The target is a glycosyl hydrolase from Alphaproteobacteria, possibly a single domain of it. The site is a patch of strands and adjoining loops, and the binder is a nanobody, numbered sequentially along its chain. All structures and outcomes here come from computation and may differ from real binding.

Target sequence: MPLPEDETINALVSAASLPTRLYAALPSGIWESQDAGVVWSQRSSASALAVAVHPTNADHVVAVTGNGLFESRDGGANWTALARA

Starting nanobody: QVQLVESGGGSVQAGGSLRLSCAASGSLSSIYVMGWFRQAPGKEREGVAALNTGTRSPYYADSVKGRFTVSLDNAKNTVYLQMNSLKPEDTALYYCAASDLNLSNVDNPKNYAYWGQGTQVTVSA

In silico complex, binder last:
Amino acid sequence: MPLPEDETINALVSAASLPTRLYAALPSGIWESQDAGVVWSQRSSASALAVAVHPTNADHVVAVTGNGLFESRDGGANWTALARA
Amino acid sequence: QVQLVESGGGSVQAGGSLRLSCAASGSLSSIYVMGWFRQAPGKEREGVAALNTGTRSPYYADSVKGRFTVSLDNAKNTVYLQMNSLKPEDTALYYCAASDLNLSNVDNPKNYAYWGQGTQVTVSA
């Protein structure tokens, strides 16, 4: 699927260790591509402002959402809240 | 935005049953997990039951397994908690919660974005 055309892309990152893996933070959620942006899958509906990927693990993602900071260790399939120090 | 409203709380004697309802409204297609939590006075909020809205896979806390059943009625956008064989230790304020993310730990209240106001359940000895 393409990204939603009527939404601002708040952040777009590629995984350094696997550059065809992209993550995008949108108002509609967190989106993931495995093919450098040809096909996208929605991984979350939590409105997202920012996203980062671990430098050596393309499946390890952190996102800033309207409800806090969330971490995934499986490419966005499952998330858990991070405590803020 | 998702709004959650609990109902069905009340007072019952030990061994009795209650059915809680959580009516959901708003952007419901964005909800991945729905859960029930409870909080007794002086205690932390604890996970009771949860349901993945896609797979319908349930989770139950050990203290309620075999006694409580969570279910979802898509037509009414309502999650239910059927509570049977109630015990005085089940006395608490019960909350419905929802997540716009799939969750690694469905029993952790910090992982849920949306909350109802709660419905009181009181079980007399």

In the starting design, which is the current lead, CDR1 lies against target Ser44 and Ser45. CDR3 supplies the rest, pairing its backbone with target Ser45, Ala46 and Trp79 and setting its Leu101 against target Phe70 and Trp79.

The first mutant, Asp100Glu/Asn102Pro, ranks far lower than the start. In CDR3, Asp100 makes backbone hydrogen bonds to target Ser45 and Ala46, and Asn102 does so to target Trp79. The mutant cannot be placed reliably, so its contacts offer no explanation.

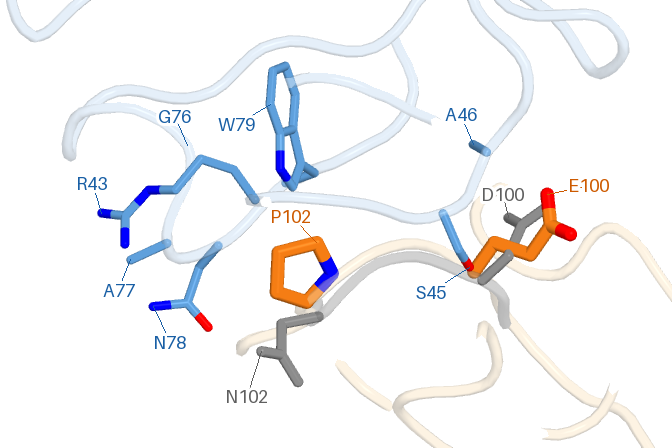
Asp100Glu/Asn102Pro overlaid on the earlier pose near target Ser45, Ala46 and Trp79, with old side chains gray, new ones orange and target residues blue. Dashes in these pictures mark polar contacts in a single prediction; some don't hold up in repeat predictions, and the text doesn't count them.

Ser104Ile/Asn111Ser is inferior by the score. Both changes are in CDR3, where Ser104 pairs with the backbone of target Trp79 and Asn111 hydrogen-bonds to target Thr80 and Ala81. The new pose is uncertain, but a shorter serine might not reach Asn111's partners.

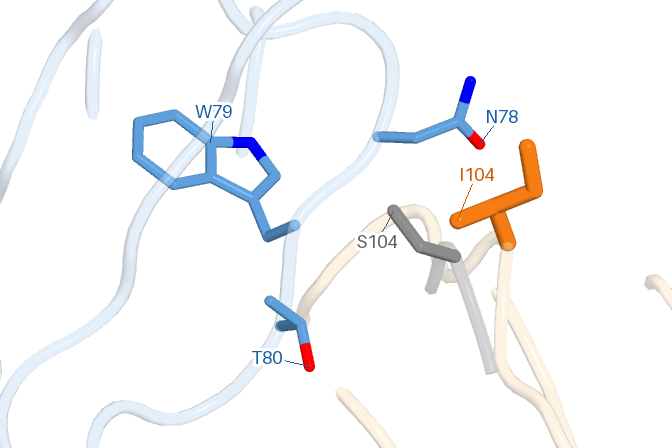
Ser104Ile overlaid on the earlier pose, beside target Asn78, Trp79 and Thr80.

Ser30Asp/Leu103Gln is predicted to bind much worse. Ser30 in CDR1 has a backbone hydrogen bond with target Ser45, while Leu103 in CDR3 only grazes target Asn78 and Trp79. These modest contacts do not account for the loss, and no dependable pose emerges.

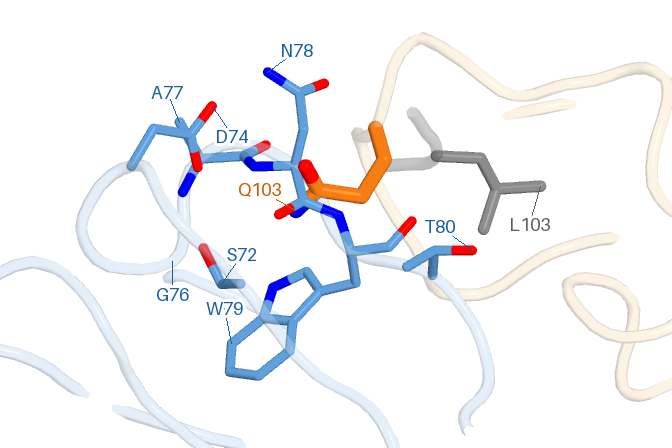
Leu103Gln overlaid on the earlier pose, near target Asn78 and Trp79.

Asp100Leu/Leu101Trp is expected to reduce affinity. It removes the acid beside target Ser45 and enlarges the side chain nestled among target Ser44, Ala46, Phe70 and Trp79. Tryptophan may be too big there, though the binding mode is unresolved and either change could be responsible.

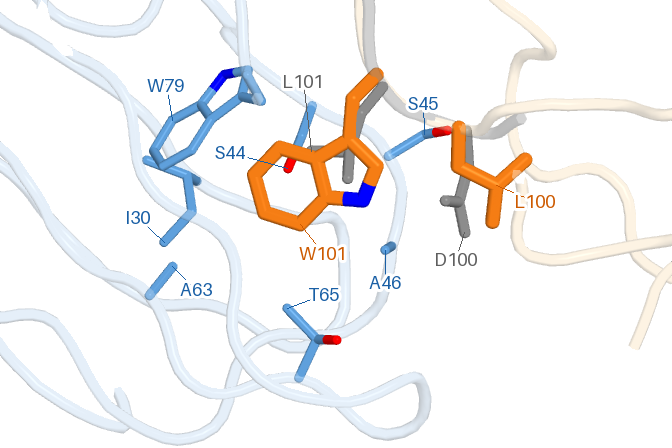
Asp100Leu/Leu101Trp with target Ile30, Ser45, Ala46 and Trp79.

Asp100Tyr/Asn102Ala is computed to be strongly unfavorable. A bulky ring replaces the small acid against target Ser45 and Ala46, and the amide resting on target Asn78 is trimmed away. Crowding at position 100 is plausible, but there is no trustworthy pose to confirm it.

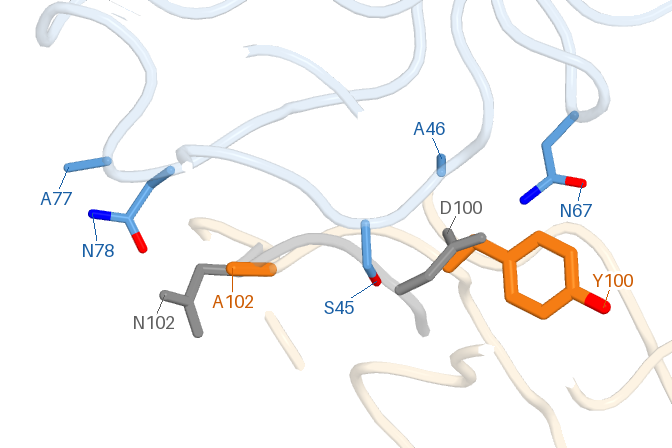
Asp100Tyr/Asn102Ala with target Ser45, Ala46 and Asn78.

Tyr32Phe/Ser104Ile ranks far lower. Tyr32 in CDR1, which lies on target Ser44 and Ser45, loses only its hydroxyl, and position 104 again turns hydrophobic beside the target's Trp79 loop. Both remove a polar group, which may matter, although the mutant's placement is unclear.

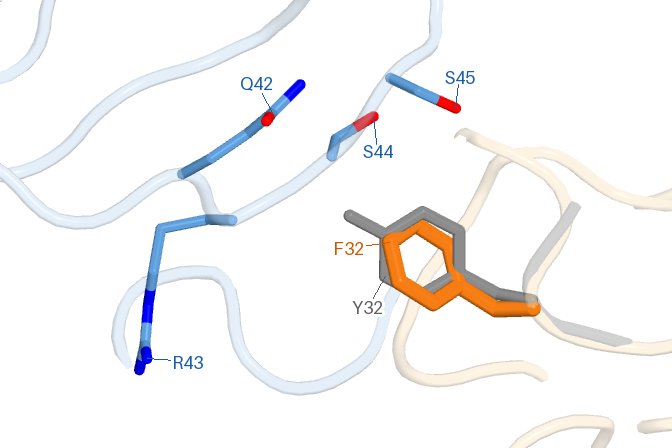
Tyr32Phe overlaid on the earlier pose, near target Gln42, Ser44 and Ser45.

With Tyr32Asn/Leu103Thr, the nanobody is predicted to bind worse. It gives up the ring covering target Ser44 and Ser45, along with a leucine that skims target Trp79. Lost ring packing is a reasonable guess, as the new contacts cannot be established.

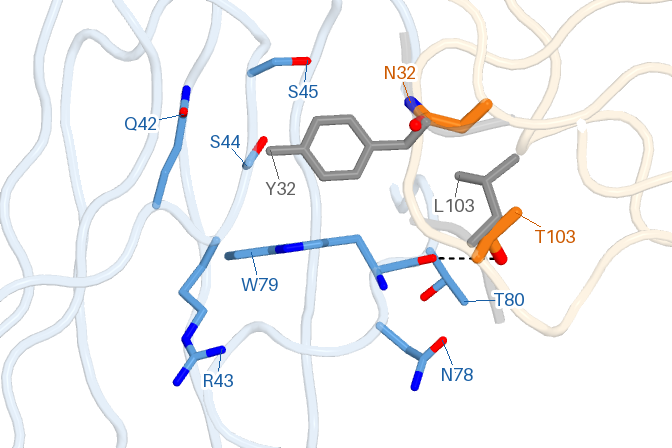
Tyr32Asn/Leu103Thr with target Ser44, Ser45, Asn78 and Trp79.

Asp100Glu/Ser104Asp is superior by the score and becomes the current lead. Glu100 keeps the backbone pairing with target Ser45 and Ala46 and, being one carbon longer, reaches target Asn67 for a hydrogen bond. Asp104 keeps its backbone link to target Trp79, hydrogen-bonds to target Thr80 and takes over from binder Asn102 against target Asn78. These gains apparently outweigh having its charge near target Asp74.

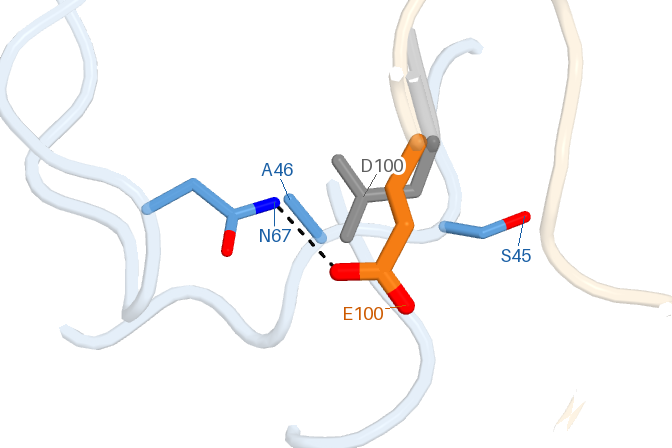
Asp100Glu with target Ser45, Ala46 and Asn67.

Glu100Met/Asn111Val is expected to reduce affinity sharply. Glu100 hydrogen-bonds to target Asn67, and Asn111 to the backbone of target Ala81. The hydrophobic replacements are poor substitutes for such polar groups, which may be why no convincing complex is found.

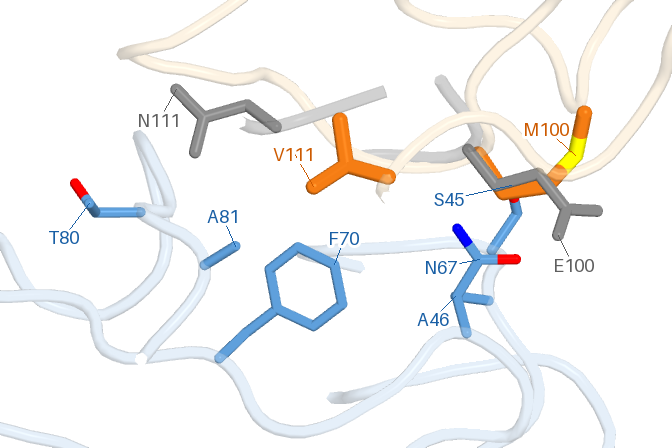
Glu100Met/Asn111Val with target Ala46, Asn67, Thr80 and Ala81.

Asn102Ser/Leu103Pro is markedly inferior by the score. Asn102 pairs with the backbone of target Trp79, which Leu103 only brushes. Proline at 103 removes a backbone NH and might distort this stretch of CDR3, but the pose is too uncertain to tell.

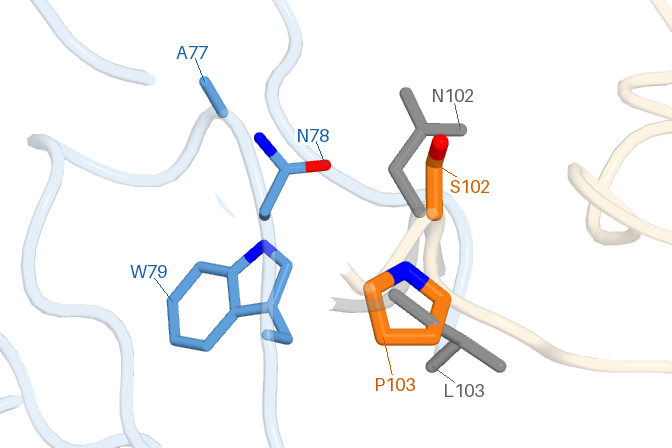
Asn102Ser/Leu103Pro overlaid on the earlier pose, beside target Ala77, Asn78 and Trp79.

Leu101Phe/Asn102Pro is predicted to bind better and is carried forward. Phe101 keeps leucine's contacts and extends to target Ile30 and Thr65, probably filling this largely hydrophobic pocket more completely. Pro102 retains the backbone bond to target Trp79 and settles against it and Ala77. Binder Tyr32 gains a hydrogen bond to target Gln42 and binder Glu100 one to target Ser44, while binder Asp104 loses its bond to target Thr80.

Glu100 and Pro102, unfavorable together in the first mutant, now coexist in the current lead. Their effect seems to depend on neighbors such as Phe101 and Asp104.

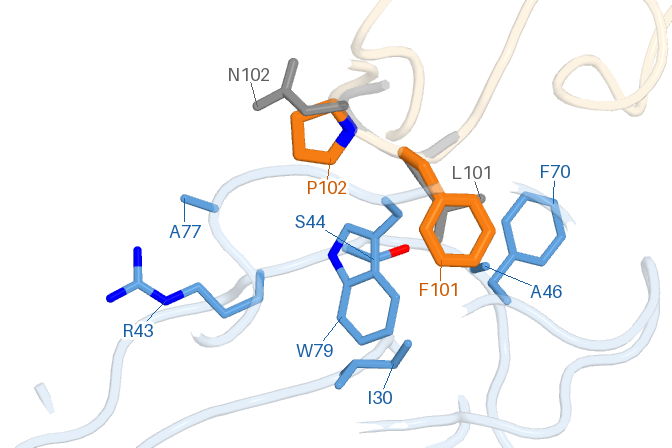
Leu101Phe/Asn102Pro with target Ile30, Phe70, Ala77 and Trp79.

Tyr32Thr/Glu100Val is computed to be highly unfavorable. Short, branched side chains replace the tyrosine that reaches target Gln42 and the glutamate that reaches target Asn67. They would probably cover less of the surface around target Ser45, though the mutant has no well-defined placement.

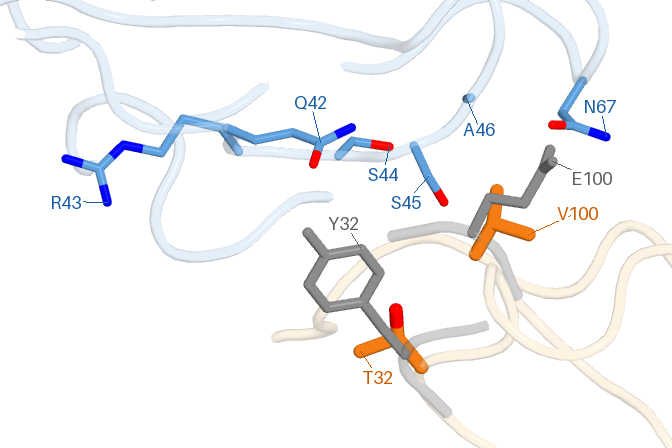
Tyr32Thr/Glu100Val with target Gln42, Ser45 and Asn67.

Pro102Val/Asp104His ranks much lower. It removes the proline lying on target Ala77 and Trp79 and the acid beside target Asn78 and Asp74. Any relief of charge repulsion is apparently not enough, perhaps because the loop loses proline's rigidity; the pose remains undetermined.

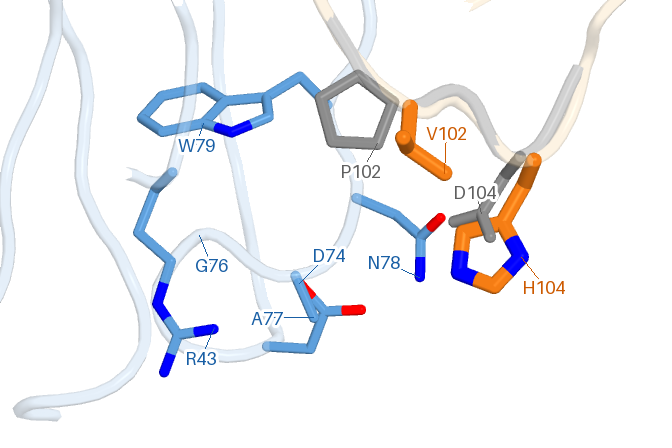
Pro102Val/Asp104His overlaid on the earlier pose, near target Asp74, Ala77, Asn78 and Trp79.

Tyr32Met/Ala113Leu is predicted to bind far worse. Met32 still lies on target Ser44 and Ser45 but loses the hydrogen bond to target Gln42. In CDR3, Leu113 adds target Phe70 to alanine's contact with target Asn67. Binder Lys110 and Tyr112 gain backbone hydrogen bonds to target Arg84, while binder Glu100 loses its packing on target Ser45 and its bond to Asn67. This mixed exchange does not readily explain so large a drop.

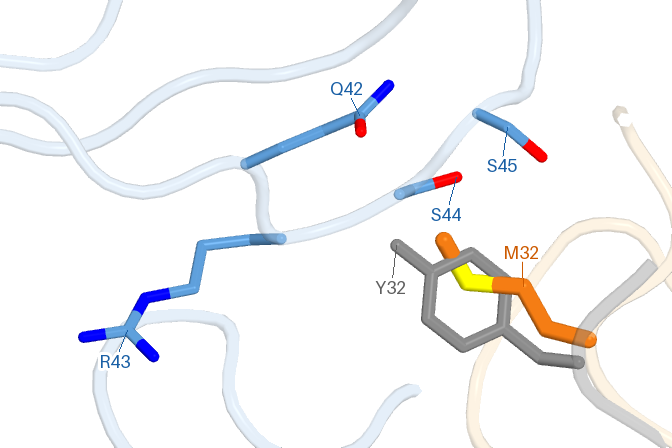
Tyr32Met with target Gln42, Ser44 and Ser45.

Glu100Arg/Asn111Tyr is far inferior by the score. It reverses the charge beside target Ser45 and Asn67 and puts a large ring where asparagine bonds to target Ala81. Both side chains may be too large, though no reliable geometry is available.

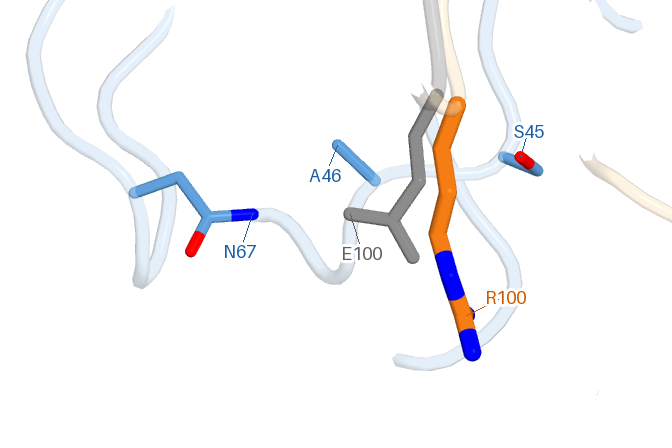
Glu100Arg overlaid on the earlier pose, near target Ser45, Ala46 and Asn67.

Lys110Glu/Ala113Met is expected to enhance affinity and becomes the current lead. In CDR3, Lys110 hardly reaches target Ala81, whereas Glu110 makes a backbone hydrogen bond to target Arg84, as does binder Tyr112. Met113 lies against target Asn67 and Phe70. The bonds from binder Tyr32 to target Gln42 and binder Glu100 to target Asn67 disappear, so neither seems essential.

Tyr32Met/Ala113Leu makes much the same gains, so these contacts alone cannot explain the improvement. Keeping the tyrosine, using flexible methionine at 113, or placing an acid near the target's arginine could each make the difference.

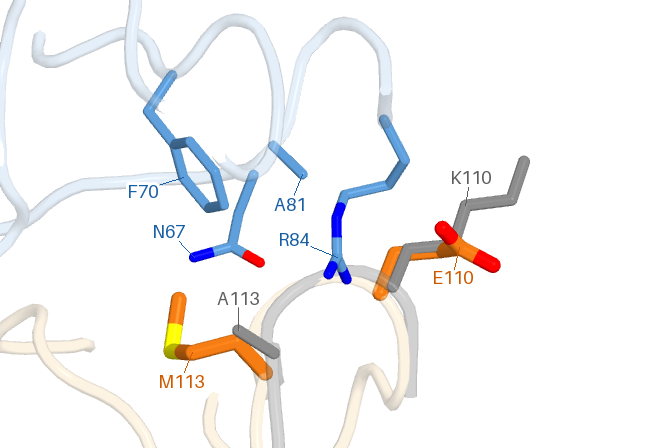
Lys110Glu/Ala113Met with target Asn67, Phe70, Ala81 and Arg84.

Ile31His/Tyr32Asn ranks lower. In CDR1, Ile31 has only a glancing contact with target Ser45, while His31 rests on target Gln42 and Ser44. Asn32 trades the ring's packing for a hydrogen bond to target Ser45, and binder Ser30 loses its own bond there. Binder Phe101 regains a lapsed contact with target Thr65, but the new contacts apparently do not make up for the losses.

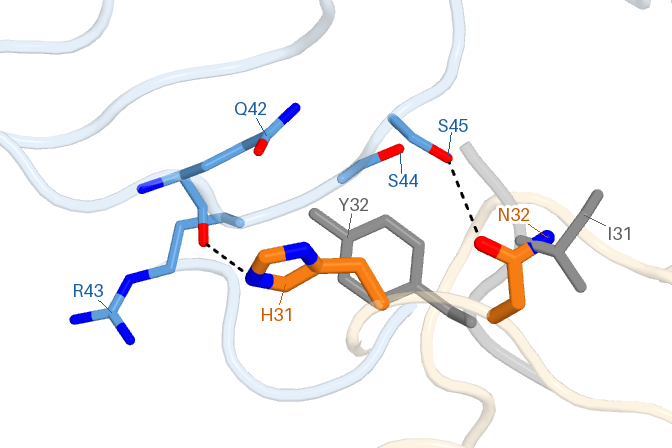
Ile31His/Tyr32Asn, with the old binder overlaid on the new pose, near target Gln42, Ser44 and Ser45.

The best design overall is therefore Asp100Glu/Leu101Phe/Asn102Pro/Ser104Asp/Lys110Glu/Ala113Met. It ranks far higher than the start, and its interface is predicted with confidence.

Final nanobody: QVQLVESGGGSVQAGGSLRLSCAASGSLSSIYVMGWFRQAPGKEREGVAALNTGTRSPYYADSVKGRFTVSLDNAKNTVYLQMNSLKPEDTALYYCAASEFPLDNVDNPENYMYWGQGTQVTVSA

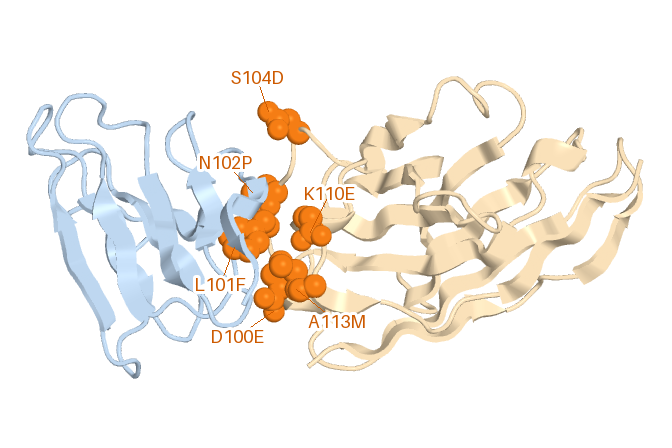
The whole final complex, with the target pale blue, the binder pale orange and side chains that differ from the start as orange spheres.

Changes always came in pairs, so the preferences at single positions are inferences. The predictions favor a CDR3 that makes backbone hydrogen bonds to the target around Ser45, Trp79 and Arg84. At its center they favor glutamate at binder position 100, phenylalanine at 101 in the pocket lined by target Ile30, Phe70 and Trp79, and proline alongside at 102. They also favor aspartate at 104 against target Asn78, glutamate at 110 near target Arg84, asparagine at 111 bonding to target Thr80 and Ala81, and methionine at 113 against target Asn67 and Phe70. In CDR1, they favor keeping Ser30 and Tyr32 against the target's Ser45 region.

The changes to avoid, judging by the lower-ranking mutants, are hydrophobic or basic side chains at binder position 100, tryptophan at 101, isoleucine or histidine at 104, and replacements for Tyr32, Leu103 or Asn111.